Designing a nanobody against a cyanobacterial NUDIX hydrolase

This site on a NUDIX hydrolase from Cyanophyceae asks a binder to satisfy two kinds of chemistry at once. One part is an acidic loop, whose charges are costly to pull out of water. Another is a helix that mixes nonpolar side chains with glutamines. The binder is a 112-residue nanobody, and each round mutates the baseline, meaning the best design so far. All structures and outcomes here are computed rather than measured.

Target sequence: MPIQVAIAILCQDNQFLMQLRDNIPEIIYPGHWAFFGGHLELEEPPAAAVRRELAEEIGHVPSQLSLFKSYDDDHVIRHVFYAPLTVSIDALELNEGWDMGFFTLEDVHRGDRYSERAGKVCPLGALHQQILLDFWEHNRLLG

Starting nanobody: EVQLVESGGGLVQAGGSLRLSCVASGITISNLEMAWYRQPPGNERDWVATIYGRSSSYADSVKGRFTVSRDNAKNTLYLQMNSLEPEDTATYYCWDVGRKIWGQGTLVTVSS

Modelled complex:
Amino acid sequence: MPIQVAIAILCQDNQFLMQLRDNIPEIIYPGHWAFFGGHLELEEPPAAAVRRELAEEIGHVPSQLSLFKSYDDDHVIRHVFYAPLTVSIDALELNEGWDMGFFTLEDVHRGDRYSERAGKVCPLGALHQQILLDFWEHNRLLG
Amino acid sequence: EVQLVESGGGLVQAGGSLRLSCVASGITISNLEMAWYRQPPGNERDWVATIYGRSSSYADSVKGRFTVSRDNAKNTLYLQMNSLEPEDTATYYCWDVGRKIWGQGTLVTVSS
Repeated sequence: MPIQVAIAILCQDNQFLMQLRDNIPEIIYPGHWAFFGGHLELEEPPAAAVRRELAEEIGHVPSQLSLFKSYDDDHVIRHVFYAPLTVSIDALELNEGWDMGFFTLEDVHRGDRYSERAGKVCPLGALHQQILLDFWEHNRLLG
Repeated sequence: EVQLVESGGGLVQAGGSLRLSCVASGITISNLEMAWYRQPPGNERDWVATIYGRSSSYADSVKGRFTVSRDNAKNTLYLQMNSLEPEDTATYYCWDVGRKIWGQGTLVTVSS
């Protein structure tokens, strides 16, 4: 059975809210900017998983979550959802991770962003960068 | 069985260049997230670069000097290392991020 995860692209003012993962060796992408989300539970639909993860991670679940694309590499299936973030970042509660912050398209292309809490520039992983670029290109083409 | 085999390491003077290769068998890497790590003598493994699709990311210490790429026809991942510094001395490992599979490593020694 492939590993399945559900992740969210949270959009506000043409920017994307990302999580800075803790810089500890036990997690995937330590000290990298990544999407909010996590593994599906047994028999859990991907949409339910992403809603559960957002509630846990930032204390907020957008009312409209839509599937953008599922990325299948024969080992992991990544279900990518997107939603407008209609509340201020100040209304969110970061319950997991080191920091959170908005990425502009320029930040996505550059592949990094400064983190106040880490006190340094931290990388955006190649997979996360590519997914954001795919999402941006798709939305522009559809209009 | 899945295998990742690195090659291309060796002794090089500071300022020089090397290209490392990682040949994959048992999997097709074209749609995979792949990475390079390095382990300096007596130290932990450090992230160097990651590639997925047309996107890549790099550790600050190697930005502008190293380039990760792949040749899908040869099922091979590359790391082009330019402007090498003695601090780049390490065993370099190819890494399948999703499957958490390491290669055997290839040693790069940069002399001053």

Numbering runs sequentially along each chain, with no antibody scheme applied.

Round 1 makes Arg54Ile in CDR2, where the arginine's backbone hydrogen-bonds to target Gln130. For this variant, we'd expect weaker binding than the baseline's, so it is dropped. The backbone bond survives, and binder Thr50 gains contact with target Tyr29. These contacts don't explain the loss, though the position may prefer a polar side chain.

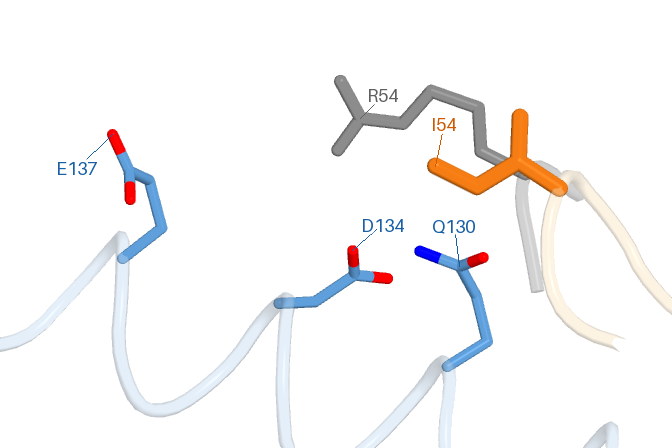
Arg54Ile, with the old side chain gray, the new one orange, and target Gln130, Asp134 and Glu137 blue. Throughout, dashed lines are the polar contacts of just the one model drawn; only those that persist from model to model count as bonds in the text.

Round 2 makes Leu32Lys+Lys100Gln. Leu32 in CDR1 rests against target Asp73, and Lys100 in CDR3 against target Ile28. When assessed, the variant is predicted to outperform the baseline, and it takes over. Lys32 hydrogen-bonds to the backbone of target Asp73 and forms a salt bridge with target Asp74, while Gln100 has no lasting contact. Binder Asn31 also gains a bond to target Asp74, and binder Glu33 one to the backbone of target Leu127. Charge pairing with the acidic loop plausibly helps, but neither mutation is tested alone.

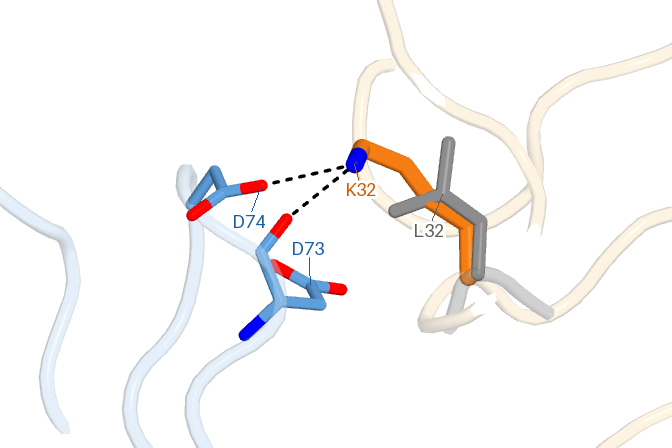
Leu32Lys beside target Asp73 and Asp74.

Round 3 makes Ser30Arg+Lys32Ala+Gln100Lys. Of the old residues, only Lys32 steadily engages the target, at Asp73 and Asp74. Going by the prediction, this variant will presumably bind more weakly than the baseline. None of the new residues holds a contact, and the bonds that binder Asn31 and Glu33 had gained disappear. Positive charge at positions 30 and 100 apparently cannot replace a well-placed salt bridge.

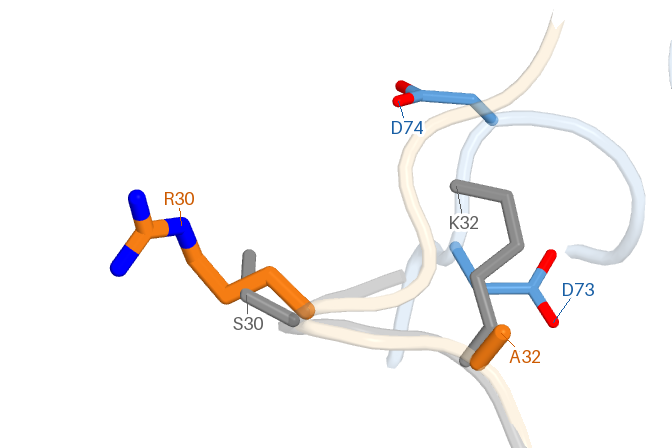
Lys32Ala and Ser30Arg with target Asp73 and Asp74.

Round 4 makes Tyr52Gly+Ser56Arg+Ser57Arg in CDR2. Tyr52 lies against Ala126, Leu127 and Gln130 of the target helix, while both serines graze the surface around target Ala126. The variant probably binds far less strongly, as modelled. It cannot be placed reliably, so its contacts are unknown. Losing the aromatic ring may remove important packing, and two arginines may crowd the helix.

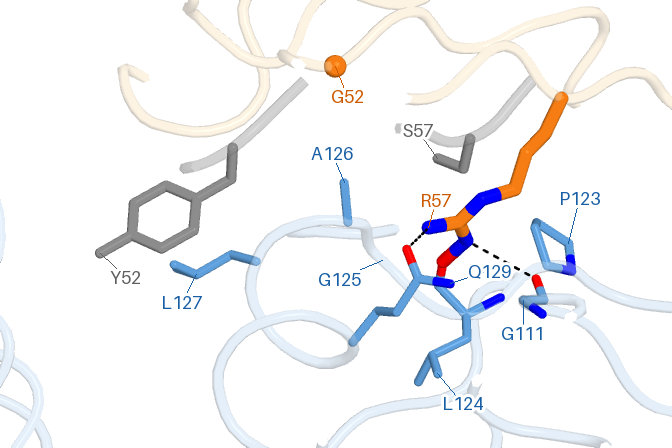
Ser57Arg and Tyr52Gly with target residues including Ala126, Leu127 and Gln129.

Round 5 makes Lys32Arg+Glu33Ile+Ser55Leu. Lys32 pairs with target Asp74, and Glu33 hydrogen-bonds to target Tyr29 and the Leu127 backbone. Ser55 sits against target Ala126 and bonds to Gln129 and Gln130 on the same helix. The variant shows greatly reduced predicted binding, with no dependable binding geometry. Isoleucine and leucine cannot make side-chain hydrogen bonds, which may matter, but the three effects cannot be separated.

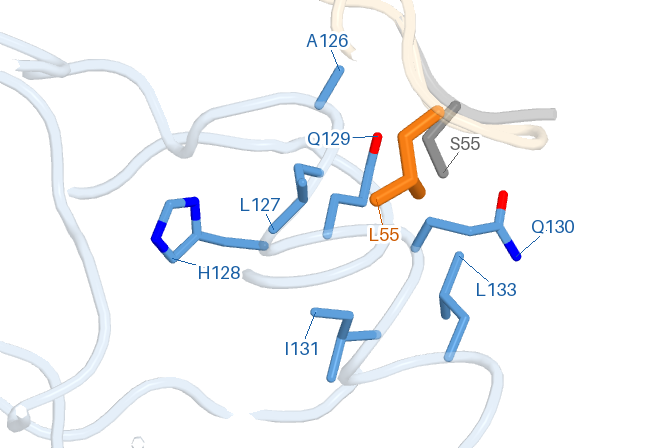
Ser55Leu laid onto the baseline's pose, near target Ala126, Gln129 and Gln130.

Round 6 makes Tyr52Asp+Ser55Gly+Ser56Tyr. Tyr52 and Ser55 both press on target Ala126 and Gln130, while Ser56 only brushes the helix. Given these mutations, the variant is expected to fall far short of the baseline in binding. Its position on the target is uncertain. Removing the ring and the Ser55 hydroxyl together likely leaves CDR2 little to hold the helix with.

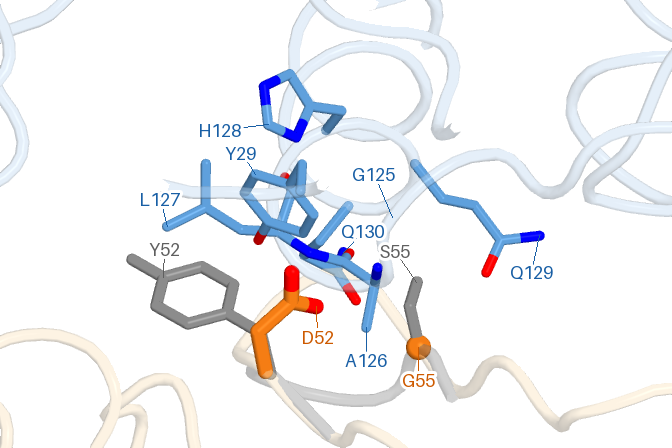
Ser55Gly and Tyr52Asp laid onto the baseline's pose, with target Tyr29 and Gly125 through Gln130.

Round 7 makes Asn31Arg+Ser57Asp+Arg99Tyr. Asn31 contacts target Asp72, Asp73 and Asp74, and Ser57 skims target Leu124 through Ala126. Arg99 bonds to the target's Asp74 backbone and leans on its His75. Here we'd expect binding to be much weaker than the baseline's. No trustworthy arrangement emerges to explain why, though changing two partners of the acidic loop together may be responsible.

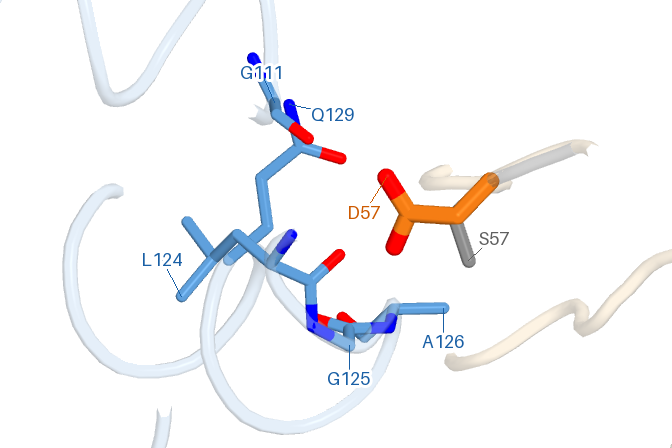
Ser57Asp laid onto the baseline's pose, near target Leu124, Gly125 and Ala126.

Round 8 makes Arg54Gln, at the residue whose backbone bonds to target Gln130. On assessment, the binder is predicted to perform like the baseline, which stays in place. The backbone bond persists. Read with round 1, this suggests that the charge is dispensable and that a polar replacement suits better than isoleucine.

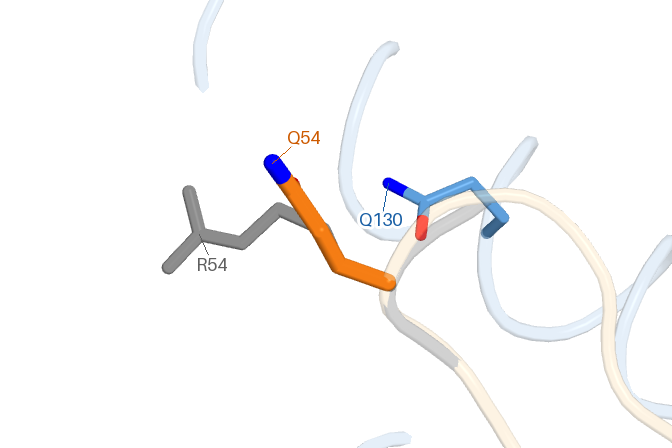
Arg54Gln beside target Gln130.

Round 9 makes Ile29Val+Met34Ile+Arg54Gln. Binder Ile29 and Met34, in CDR1, have no persistent target contact, and Arg54 has its backbone bond to target Gln130. By the prediction, this variant will presumably bind more strongly, and it becomes the baseline. Contacts at these positions are unchanged and don't explain the gain. Since Arg54Gln alone is neutral, the CDR1 pair may be helping indirectly, perhaps by settling the loop.

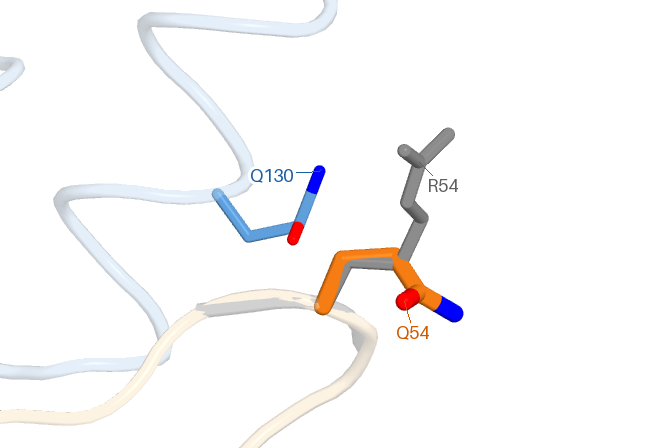
The Arg54Gln mutation of this variant, with target Gln130.

Round 10 makes Glu33Tyr+Gln54Leu+Arg99Gly. Glu33 engages target Tyr29 and Leu127, Gln54 target Gln130, and Arg99 target Asp74 and His75. As computed, the variant probably binds much less strongly, and its placement is unresolved. Tyrosine may be too bulky for the glutamate's niche, while glycine gives up the arginine's packing, but no single mutation can be blamed.

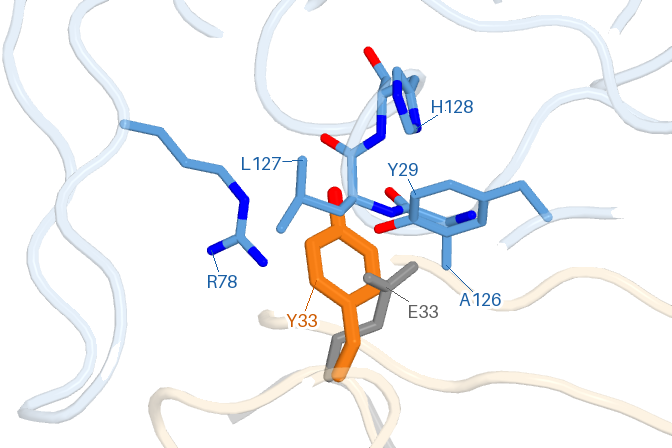
Glu33Tyr laid onto the baseline's pose, near target Tyr29, Arg78 and Leu127.

Round 11 makes Asn31Leu, replacing an amide that hydrogen-bonds to the backbone of target Asp72. The variant shows reduced binding in the prediction. Leucine rests on target Asp73 but loses the bond, and nonpolar contact is likely a poor substitute on so acidic a loop.

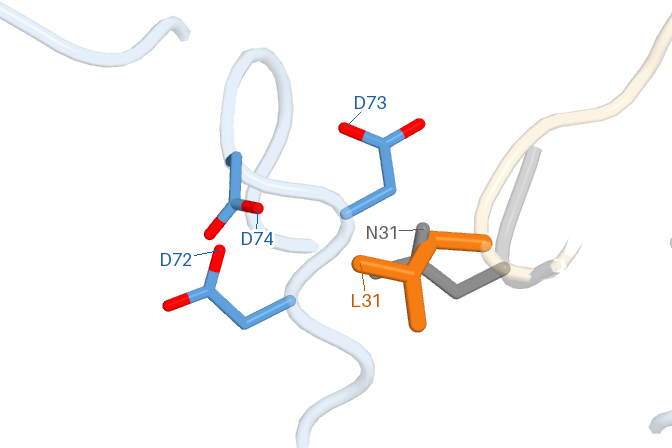
Asn31Leu with target Asp72, Asp73 and Asp74.

Round 12 makes Gly98Ser in CDR3, where glycine makes only glancing contact with target His75, Val76 and Arg78. Given Gly98Ser, the variant is expected to surpass the baseline in binding, and it is carried forward. Serine hydrogen-bonds to target Asp73 and fits against target Val76. It seems to fill a small gap while giving the acidic loop another donor.

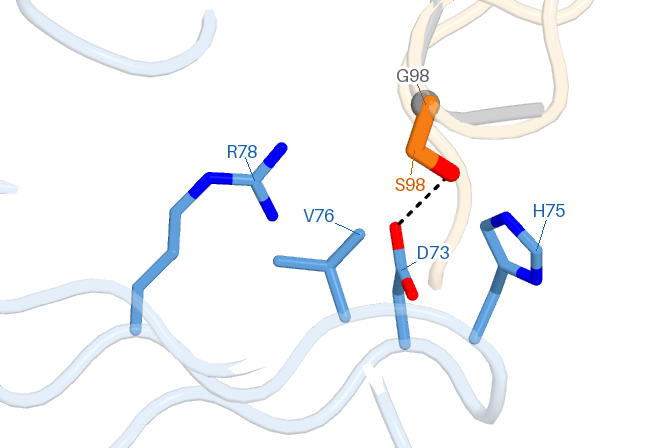
Gly98Ser among target Asp73, His75, Val76 and Arg78.

Round 13 makes Ser55Asp, changing the serine that bonds to target Gln129 and Gln130. We'd expect binding to be far weaker than the baseline's. Asp55 keeps no stable contact and the nanobody shifts. Binder Glu33 gains contacts with target Gly125 and Ala126, but CDR1 loses the Lys32 salt bridge and the bond from Asn31 to target Asp72. The snug spot against the helix likely cannot accommodate a larger, charged group.

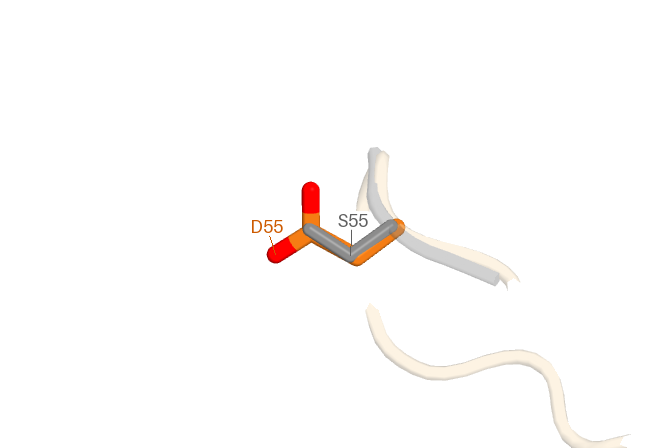
Ser55Asp with the old binder laid onto the new pose, and no target residue close enough to draw.

Round 14 makes Ser55Arg+Ser57Gln. Ser55 bonds to the target's helix glutamines, and Ser57 lightly meets target Leu124 through Ala126. Once assessed, the binder is predicted to underperform the baseline by a wide margin. Arg55 bonds to target Gln130 and reaches target Leu133, while Gln57 touches target Gly111 and bonds to target Gln129. However, binder Gln54 and Asn31 lose their bonds to target Gln130 and Asp72, respectively. The longer side chains may gain contacts at the cost of a close fit.

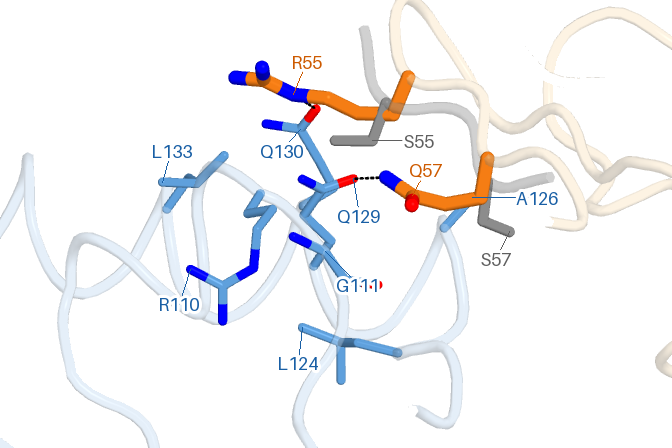
Ser55Arg and Ser57Gln with target residues including Gly111, Gln129, Gln130 and Leu133.

Round 15 makes Ser57His+Val97Phe. Ser57 grazes the start of the target helix, and Val97 sits against target Tyr29. As modelled, the variant will presumably show weaker binding than the baseline. Phe97 contacts target Tyr29 and His32, while His57 remains peripheral. The nanobody moves, gaining some contacts but losing others at its Asn31, Lys32 and Thr50. Added bulk may be levering it out of position.

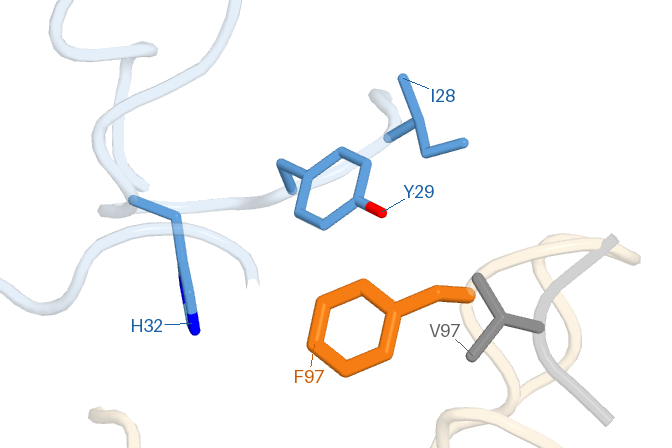
Val97Phe with target Ile28, Tyr29 and His32.

Round 16 makes Ser55Ala+Ser98Gly. Ser55 bonds to target Gln129 and Gln130, and Ser98 to target Asp73. The prediction is that this variant probably binds less strongly. Ala55 keeps the packing and backbone bond but loses the side-chain bonds, and Gly98 loses the bond to target Asp73. Undoing round 12 could alone explain the drop, so the value of the Ser55 hydroxyl remains uncertain.

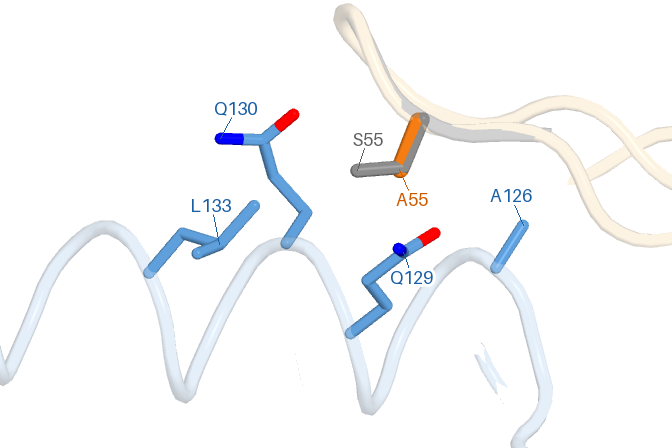
Ser55Ala with target Ala126, Gln129, Gln130 and Leu133.

The best design overall comes from round 12 and carries Ile29Val+Leu32Lys+Met34Ile+Arg54Gln+Gly98Ser+Lys100Gln. It is predicted to bind far better than the starting nanobody, and its interface is modelled with confidence.

Final nanobody: EVQLVESGGGLVQAGGSLRLSCVASGITVSNKEIAWYRQPPGNERDWVATIYGQSSSYADSVKGRFTVSRDNAKNTLYLQMNSLEPEDTATYYCWDVSRQIWGQGTLVTVSS

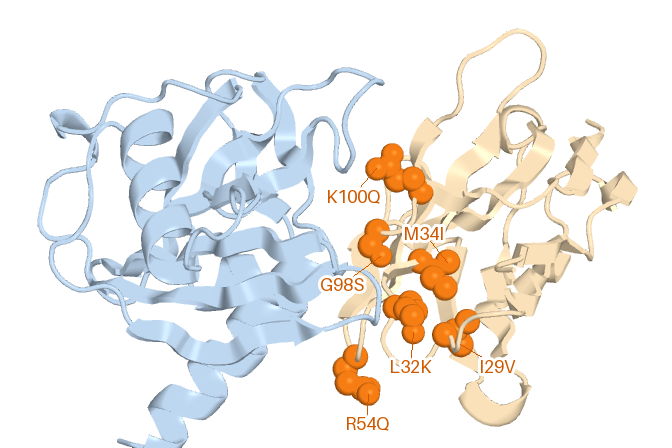
The whole final complex, with the target pale blue, the binder pale orange, and side chains that differ from the start as orange spheres.

At the target's acidic loop, Asp72 through Asp74, the predictions favor hydrogen-bond donors and well-placed positive charge, supplied by binder Asn31, Lys32, Ser98 and Arg99. At the target helix they favor a small, neutral serine at binder position 55, alongside aromatic Tyr52 and a polar residue at 54. Binder Glu33 links target Tyr29 and Leu127. The evidence for Lys32, Glu33, Tyr52 and Arg99 comes from contacts and combined mutations, so it is less direct.

The modelled interface also uses binder residues that are never mutated: Trp47 on target His32 and Pro123, Thr50 on target Ala126, Trp95 on target Ile28, and Lys63 paired with target Asp112. The predictions argue against nonpolar replacements at binder positions 31 and 54, charge or bulk at 55 and, more tentatively, larger side chains at 56, 57 and 97. Overall, they favor adding polar partners for the acidic loop while preserving the close fit of CDR2 against the helix.